Student: The target is small ribosomal subunit protein bS20: MANHKSALKAARQSVLKRQRNRAARTRMRGQIKKLRQAVASGDNKLAVELLAPTISLLDRSAQSGTIHRNTAGRTKSRLTRHVNNMAAPTTSA

The starting nanobody is: QVQLVESGGGLVQAGGTLKLSCAASGSVDRIYYMAWYRQAPGKQRELVASILDDGFIYYADSVKGRFTISKDNAENTLYLRMNSLKPEDTAVYYCKARLEEGGDGLAYWGQGTQVTVSS

Backbone model:
């Protein structure tokens, strides 16, 4: 079962897995940053457009183990509230 | 339930510097967004700079490179350092905060502080 070819394949697969995991975290963080930028700049339309894709990416990231499900849940809840606060109809004082 | 009090406005000559402060009190641990807005006579209130609770900062193009927003979390005070001031920066500057919970009614504003830049 274990031979030189199997050991070399396992080492290569381990390197590739680490690279994919790092890339997945970078993609997730980049998407969250885009949404936070829209919130901070007051770009209500963009923030609303980005919310669903960001939530979807967080769900997939939790499912794949890129982040813990509890972290994903807290992040989704906070981002959703932030966008809802800026997207809600404005009432003049 | 947040109170915001601005200070530090005044009269300054073009090219000068001012530092505005906004002291927050009340449910300050729930604040996730603070910002400076300004309103010149006859114009709409406009966003100048904002900061999120994770440190993410935005500047309007008209002030980028001249103004610096910062927050002292121990003092719960938002600052705006304004350098290279121009007469077109003349406005009432308002502090704004948004809290984690709620809809439209949870945005809080200060009373404003006047900044006047003379040529």
């Amino acid at each position: 079962m274990a031979n030189h070819k199997s050991a070399l394949k396992a080492a290569r697969q381990s390197v590739l897995k680490r690279q994919r995991n790092r890339a997945a975290r970078t993609r997730m963080r980049g998407q969250i940053k885009k949404l936070r930028q829209a919130v901070a700049s007051g770009d209500n339309k963009l923030a609303v457009e980005l919310l669903a894709p960001t939530i979807s990416l967080l769900d997939r990231s939790a499912q794949s183990g890129t982040i813990h499900r509890n972290t994903a849940g807290r992040t989704k809840s906070r981002l959703t509230r932030h966008v809802n606060n800026m997207a809600a109809p404005t009432t003049s004082a | 339930q947040v109170q915001l009090v601005e200070s530090g406005g005044g009269l300054v000559q073009a090219g000068g510097t001012l530092k505005l402060s906004c002291a927050a009190s009340g449910s300050v641990d729930r604040i996730y967004y603070m910002a400076w807005y300004r309103q010149a006579p006859g114009k709409q209130r406009e966003l100048v700079a904002s900061i999120l609770d994770d440190g993410f900062i935005y500047y309007a193009d008209s002030v980028k490179g001249r103004f610096t927003i910062s927050k002292d979390n121990a003092e719960n005070t938002l600052y705006l350092r304004m350098n290279s001031l121009k007469p077109e920066d003349t406005a009432v500057y308002y502090c704004k905060a948004r809290l984690e919970e709620g809809g439209d009614g949870l945005a809080y504003w200060g009373q404003g502080t006047q900044v006047t830049v003379s040529s």

Where do they meet?

Tutor: The nanobody's CDR2 covers a helical patch around target Arg36, Gln37, Ala40 and Ser41, while CDR1 reaches target His82 and CDR3 reaches Asn85. Numbering runs sequentially along each chain, not by an antibody scheme. All structures and outcomes here are a model's predictions, unverified by experiment.

Student: With the starting design as the reference, what does the binder substitution Phe56Lys do?

Tutor: It ranks worse. The ring lies against target Lys33, Gln37 and Ala40, whereas the lysine variant has no reliable placement. Repulsion from target Lys33 and Arg36 may contribute.

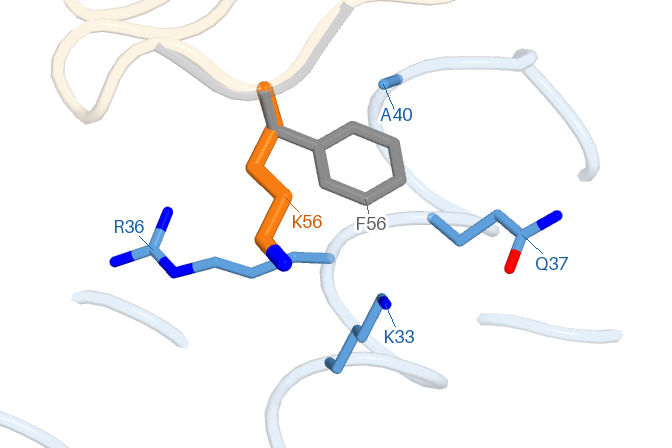
Phe56Lys laid onto the reference pose, with the old side chain gray, the new orange, and target Lys33, Arg36, Gln37 and Ala40 blue. Each close-up shows one of several predicted models, with close polar atoms joined by dashes; the text follows the consensus of the predictions, so the two can differ.

Student: What about Asp54Arg, Phe56Leu and Tyr58Phe together?

Tutor: The modelled interaction gets weaker, and the pose is uncertain. Reversing Asp54's charge removes its means of forming a salt bridge with target Arg36, but any of the three could be responsible.

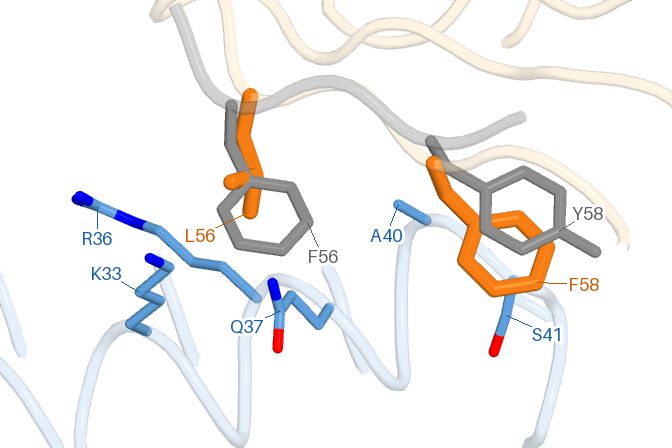
Phe56Leu and Tyr58Phe near target Lys33, Arg36, Gln37, Ala40 and Ser41.

Student: And Asp53Gly, also in CDR2?

Tutor: That ranks worse, with no dependable pose. Glycine cannot keep aspartate's salt bridge to target Arg78, and may also loosen the loop.

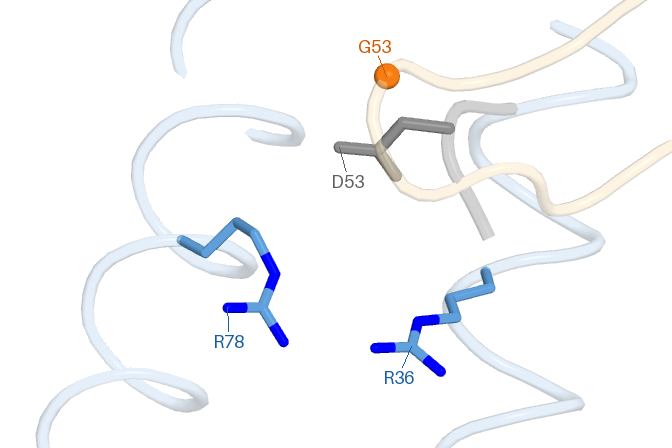
Asp53Gly with target Arg36 and Arg78.

Student: How does Tyr58Thr fare?

Tutor: It weakens the modelled interaction. Tyrosine covers target Ala40 and Ser41, probably beyond threonine's reach, though the variant's placement is unclear.

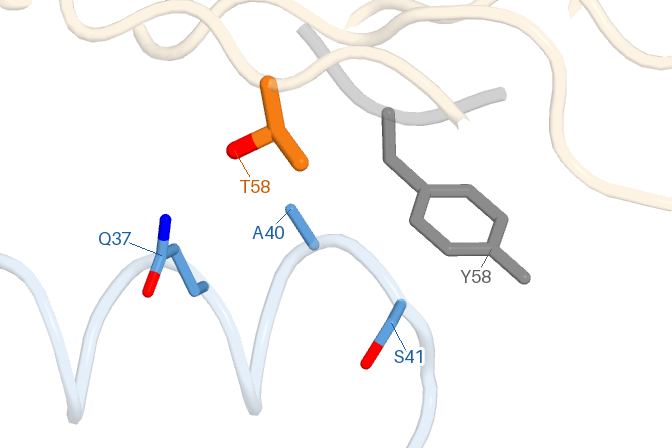
Tyr58Thr beside target Gln37, Ala40 and Ser41.

Student: What does Tyr32Leu do in CDR1?

Tutor: It ranks better and becomes the reference. Tyrosine rests on target His82; leucine meets both His82 and Asn85, and binder Leu52 now reaches His82 too. The smaller hydrophobic side chain may let both loops settle against this helix.

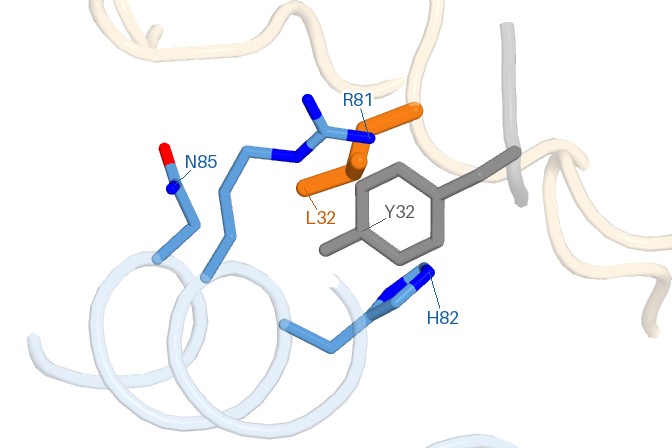
Tyr32Leu with target Arg81, His82 and Asn85.

Student: And Phe56Thr on that reference?

Tutor: This trial ranks worse. The ring spans target Lys33, Arg36, Gln37 and Ala40, while threonine keeps only Arg36. Binder Asp54 gains packing against Arg36, and Ile57 a backbone hydrogen bond to target Gln37, apparently too little compensation.

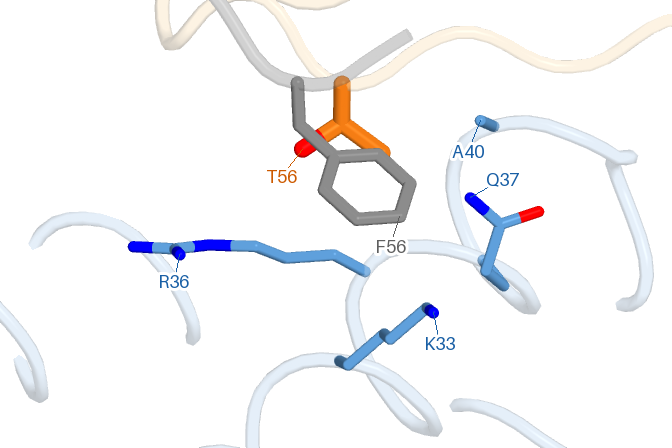
Phe56Thr near target Lys33, Arg36, Gln37 and Ala40.

Student: What if Asp29Ser, Leu32Tyr and Arg98Leu are combined?

Tutor: The design ranks far worse, with no trustworthy pose. It undoes the favorable Leu32 and replaces Arg98, which lies against target Asn85; Asp29 has no lasting contact. Their individual effects cannot be separated.

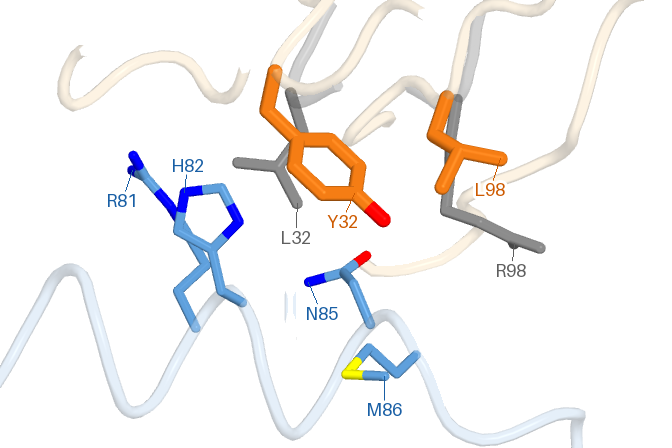
Leu32Tyr and Arg98Leu laid onto the reference pose, with target Arg81, His82, Asn85 and Met86.

Student: What about Tyr33Arg in CDR1?

Tutor: The modelled interaction gets stronger, making this the reference. Tyr33 has no stable contact by now, whereas arginine hydrogen bonds to the backbone of target Ala40. Its long, hydrogen-donating side chain plausibly suits a carbonyl exposed near the helix end, outweighing Leu32's lost contact with target His82.

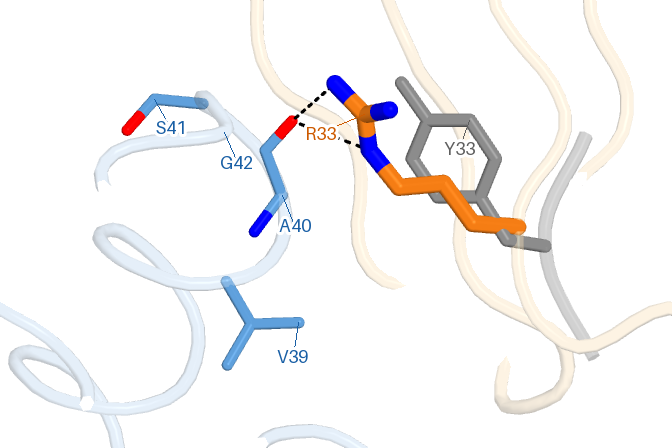
Tyr33Arg beside target Val39, Ala40, Ser41 and Gly42.

Student: How does Phe56Thr fare with Arg33 present?

Tutor: It ranks about the same, so the reference keeps phenylalanine. Packing again shrinks to target Arg36 alone. Perhaps Arg33's hold on target Ala40 makes the ring less necessary.

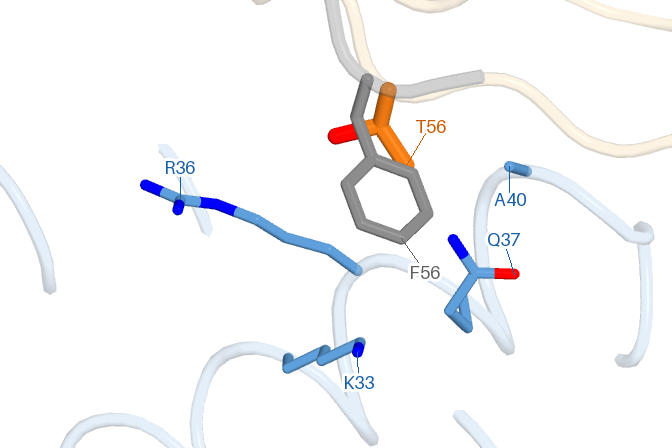
Phe56Thr with target Lys33, Arg36, Gln37 and Ala40.

Student: And Leu106Arg in CDR3?

Tutor: The ranking hardly moves, and leucine stays. It only grazes target Pro89 and Thr91, and arginine finds no consistent partner, although binder Leu32 regains target His82. The position seems peripheral.

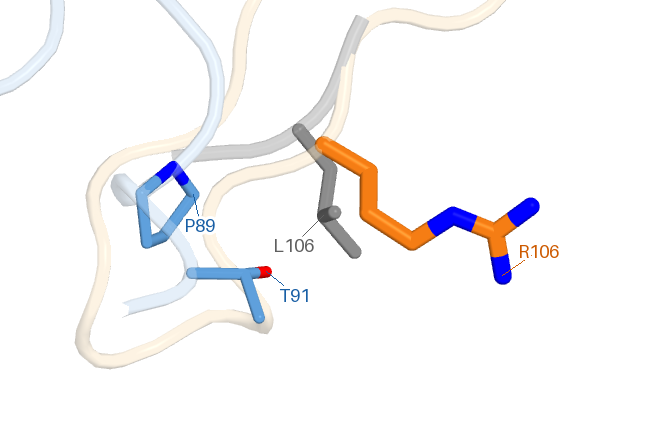
Leu106Arg near target Pro89 and Thr91.

Student: What does Asp104Tyr do?

Tutor: The modelled interaction is essentially unchanged, and the reference stands. Aspartate brushes target Asn85; tyrosine hydrogen bonds to it through its backbone and leans on Pro89. Binder Arg98 also bonds to target Met86's backbone. The contacts do not explain why these gains bring no benefit.

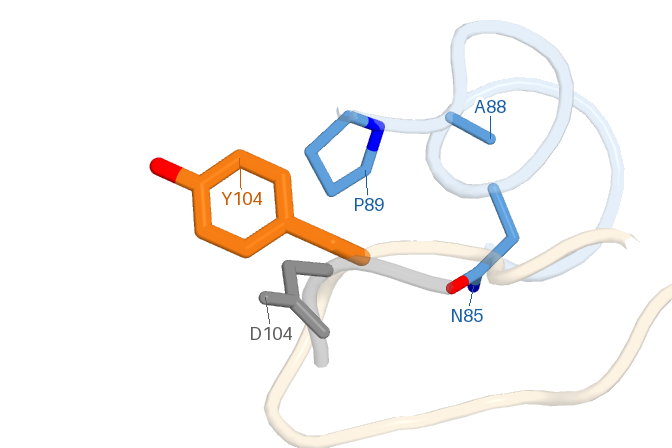
Asp104Tyr with target Asn85, Ala88 and Pro89.

Student: Back in CDR2, what about Phe56Ser?

Tutor: It ranks worse. The ring's broad packing dwindles to a glancing contact with target Arg36, though binder Ile57 gains its backbone bond to Gln37. Serine may miss the packing that threonine's methyl group offers.

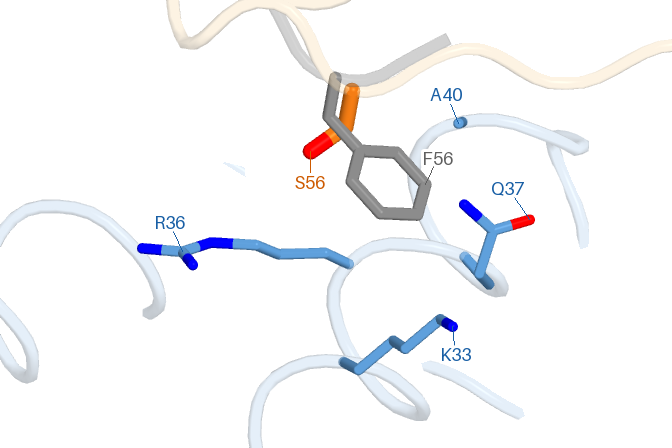
Phe56Ser beside target Lys33, Arg36, Gln37 and Ala40.

Student: And Phe56Ile?

Tutor: The modelled interaction gets much weaker. Isoleucine keeps only target Arg36, just as threonine does, so the contacts leave the gap between them unexplained. Hydrophobicity alone is apparently insufficient here.

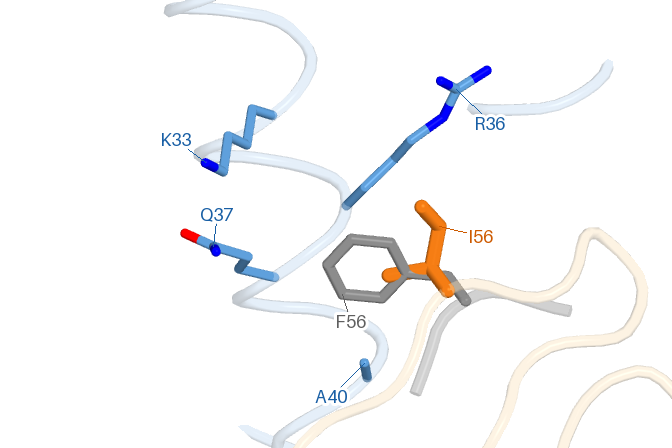
Phe56Ile near target Lys33, Arg36, Gln37 and Ala40.

Student: How does Ser50Gly fare?

Tutor: It ranks far worse. Serine hydrogen bonds to target Ala40's backbone, while glycine makes no stable contact. Binder Arg33 also loses Ala40, shifting to target Val39 and His82, and Leu32 regains His82. The small hydroxyl probably helps hold the binder in register at the helix end.

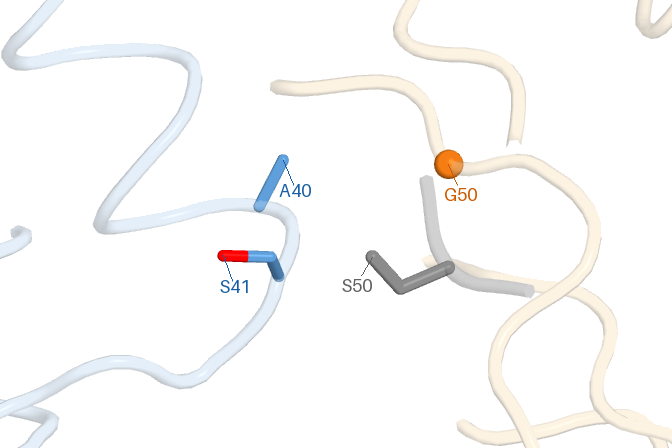
Ser50Gly with target Ala40 and Ser41.

Student: What about Ser50Arg, Asp104Ser and Gly105Val together?

Tutor: They rank far worse, leaving the pose unresolved. Ser50's hydroxyl is gone, and arginine may crowd its place. However, the other substitutions could disturb Gly105's backbone bond and Asp104's light contact with target Asn85.

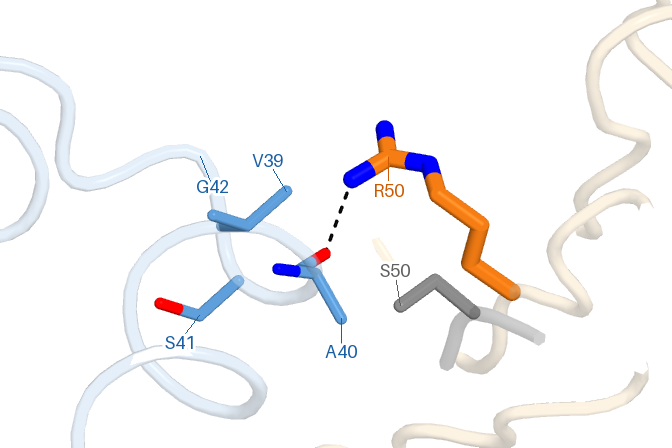
Ser50Arg beside target Val39, Ala40, Ser41 and Gly42.

Student: What about Phe56Thr, Leu99Gly and Gly105Pro together?

Tutor: They rank better, and all three enter the reference. Thr56 again keeps only target Arg36. Gly99 makes a backbone hydrogen bond to target Asn85, which leucine merely skims, while Pro105 trades glycine's bond to Asn85 for packing against Ala88.

Elsewhere, binder Leu32 regains target His82, Arg30 lies against target Arg81 despite their like charges, and Asp53 loses a salt bridge to Arg81. Since Phe56Thr alone is neutral on this background, the CDR3 pair may help by reshaping the loop, but neither is isolated.

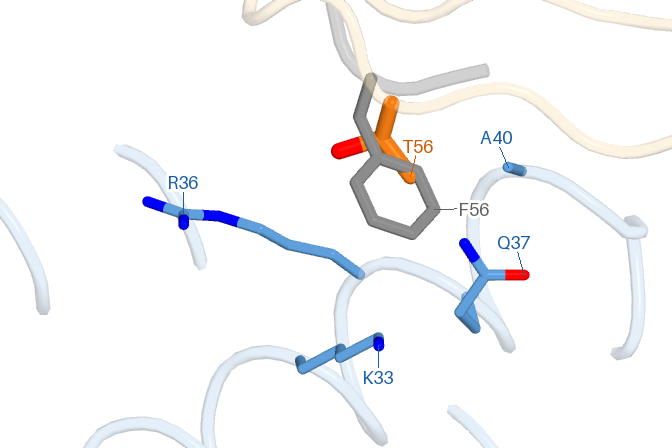
Phe56Thr beside target Lys33, Arg36, Gln37 and Ala40.

Student: And Asp53Tyr, Tyr58Arg and Gly99Leu?

Tutor: The modelled interaction becomes far weaker, with no convincing placement. Asp53 in the reference hydrogen bonds to target His82, Tyr58 covers Ala40 and Ser41, and Gly99 bonds to Asn85. Contacts on both helices are at risk, so no single cause stands out.

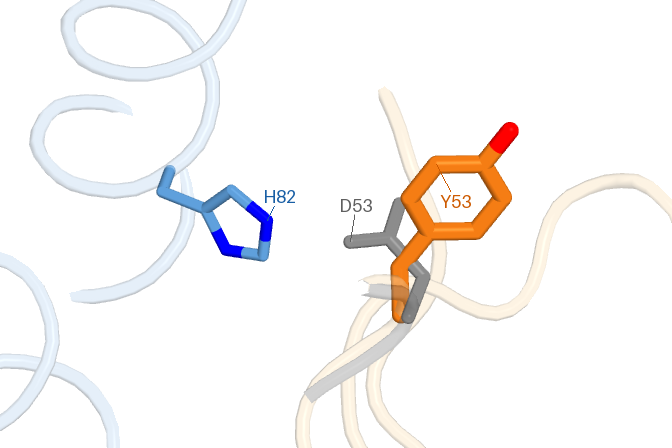
Asp53Tyr laid onto the reference pose, with target His82.

Student: What does Pro105Leu do?

Tutor: It ranks worse, so proline stays. Leucine keeps target Ala88 and adds Asn85, but binder Leu32 loses His82. Proline's rigidity may matter more than the extra contact.

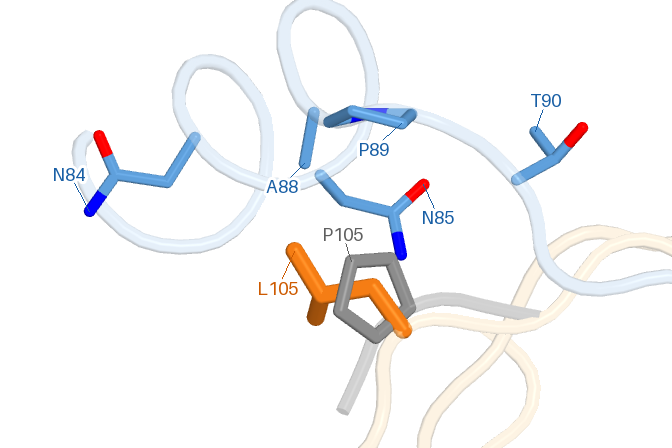
Pro105Leu near target Asn85, Ala88 and Pro89.

Student: Which design is best overall?

Tutor: The one carrying Tyr32Leu, Tyr33Arg, Phe56Thr, Leu99Gly and Gly105Pro ranks far better than the start, with a confidently predicted interface. Its sequence is: QVQLVESGGGLVQAGGTLKLSCAASGSVDRILRMAWYRQAPGKQRELVASILDDGTIYYADSVKGRFTISKDNAENTLYLRMNSLKPEDTAVYYCKARGEEGGDPLAYWGQGTQVTVSS

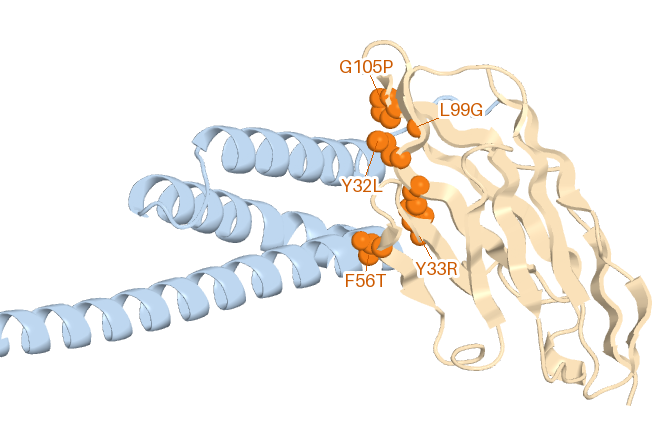
The final complex, with the target pale blue, the binder pale orange and side chains that differ from the start as orange spheres.

Student: So what does this target want from a binder?

Tutor: At the helix end around target Ala40, the predictions favor side chains that hydrogen bond to backbone, namely a small Ser50 and a long Arg33, with Leu47, Leu52 and aromatic Tyr58 packing alongside. Against target His82 and Asn85, they prefer leucine to tyrosine at binder position 32. Acidic Asp54 and Glu100 pair with target Arg36 and Arg81, and Asp53 bonds to His82.

In CDR3, they favor Gly99 with Pro105, tested alongside Thr56. Binder Arg98 and Gly99 hold target Asn85, while Pro105, Ala107 and Tyr108 follow the target's tail from Ala88 to Ala93.

They disfavor removing Ser50's hydroxyl, stripping Asp53's side chain, shrinking Tyr58, or swapping Pro105 for leucine. Position 56 accepts phenylalanine, or threonine once Arg33 is present, but lysine, serine and isoleucine all rank worse.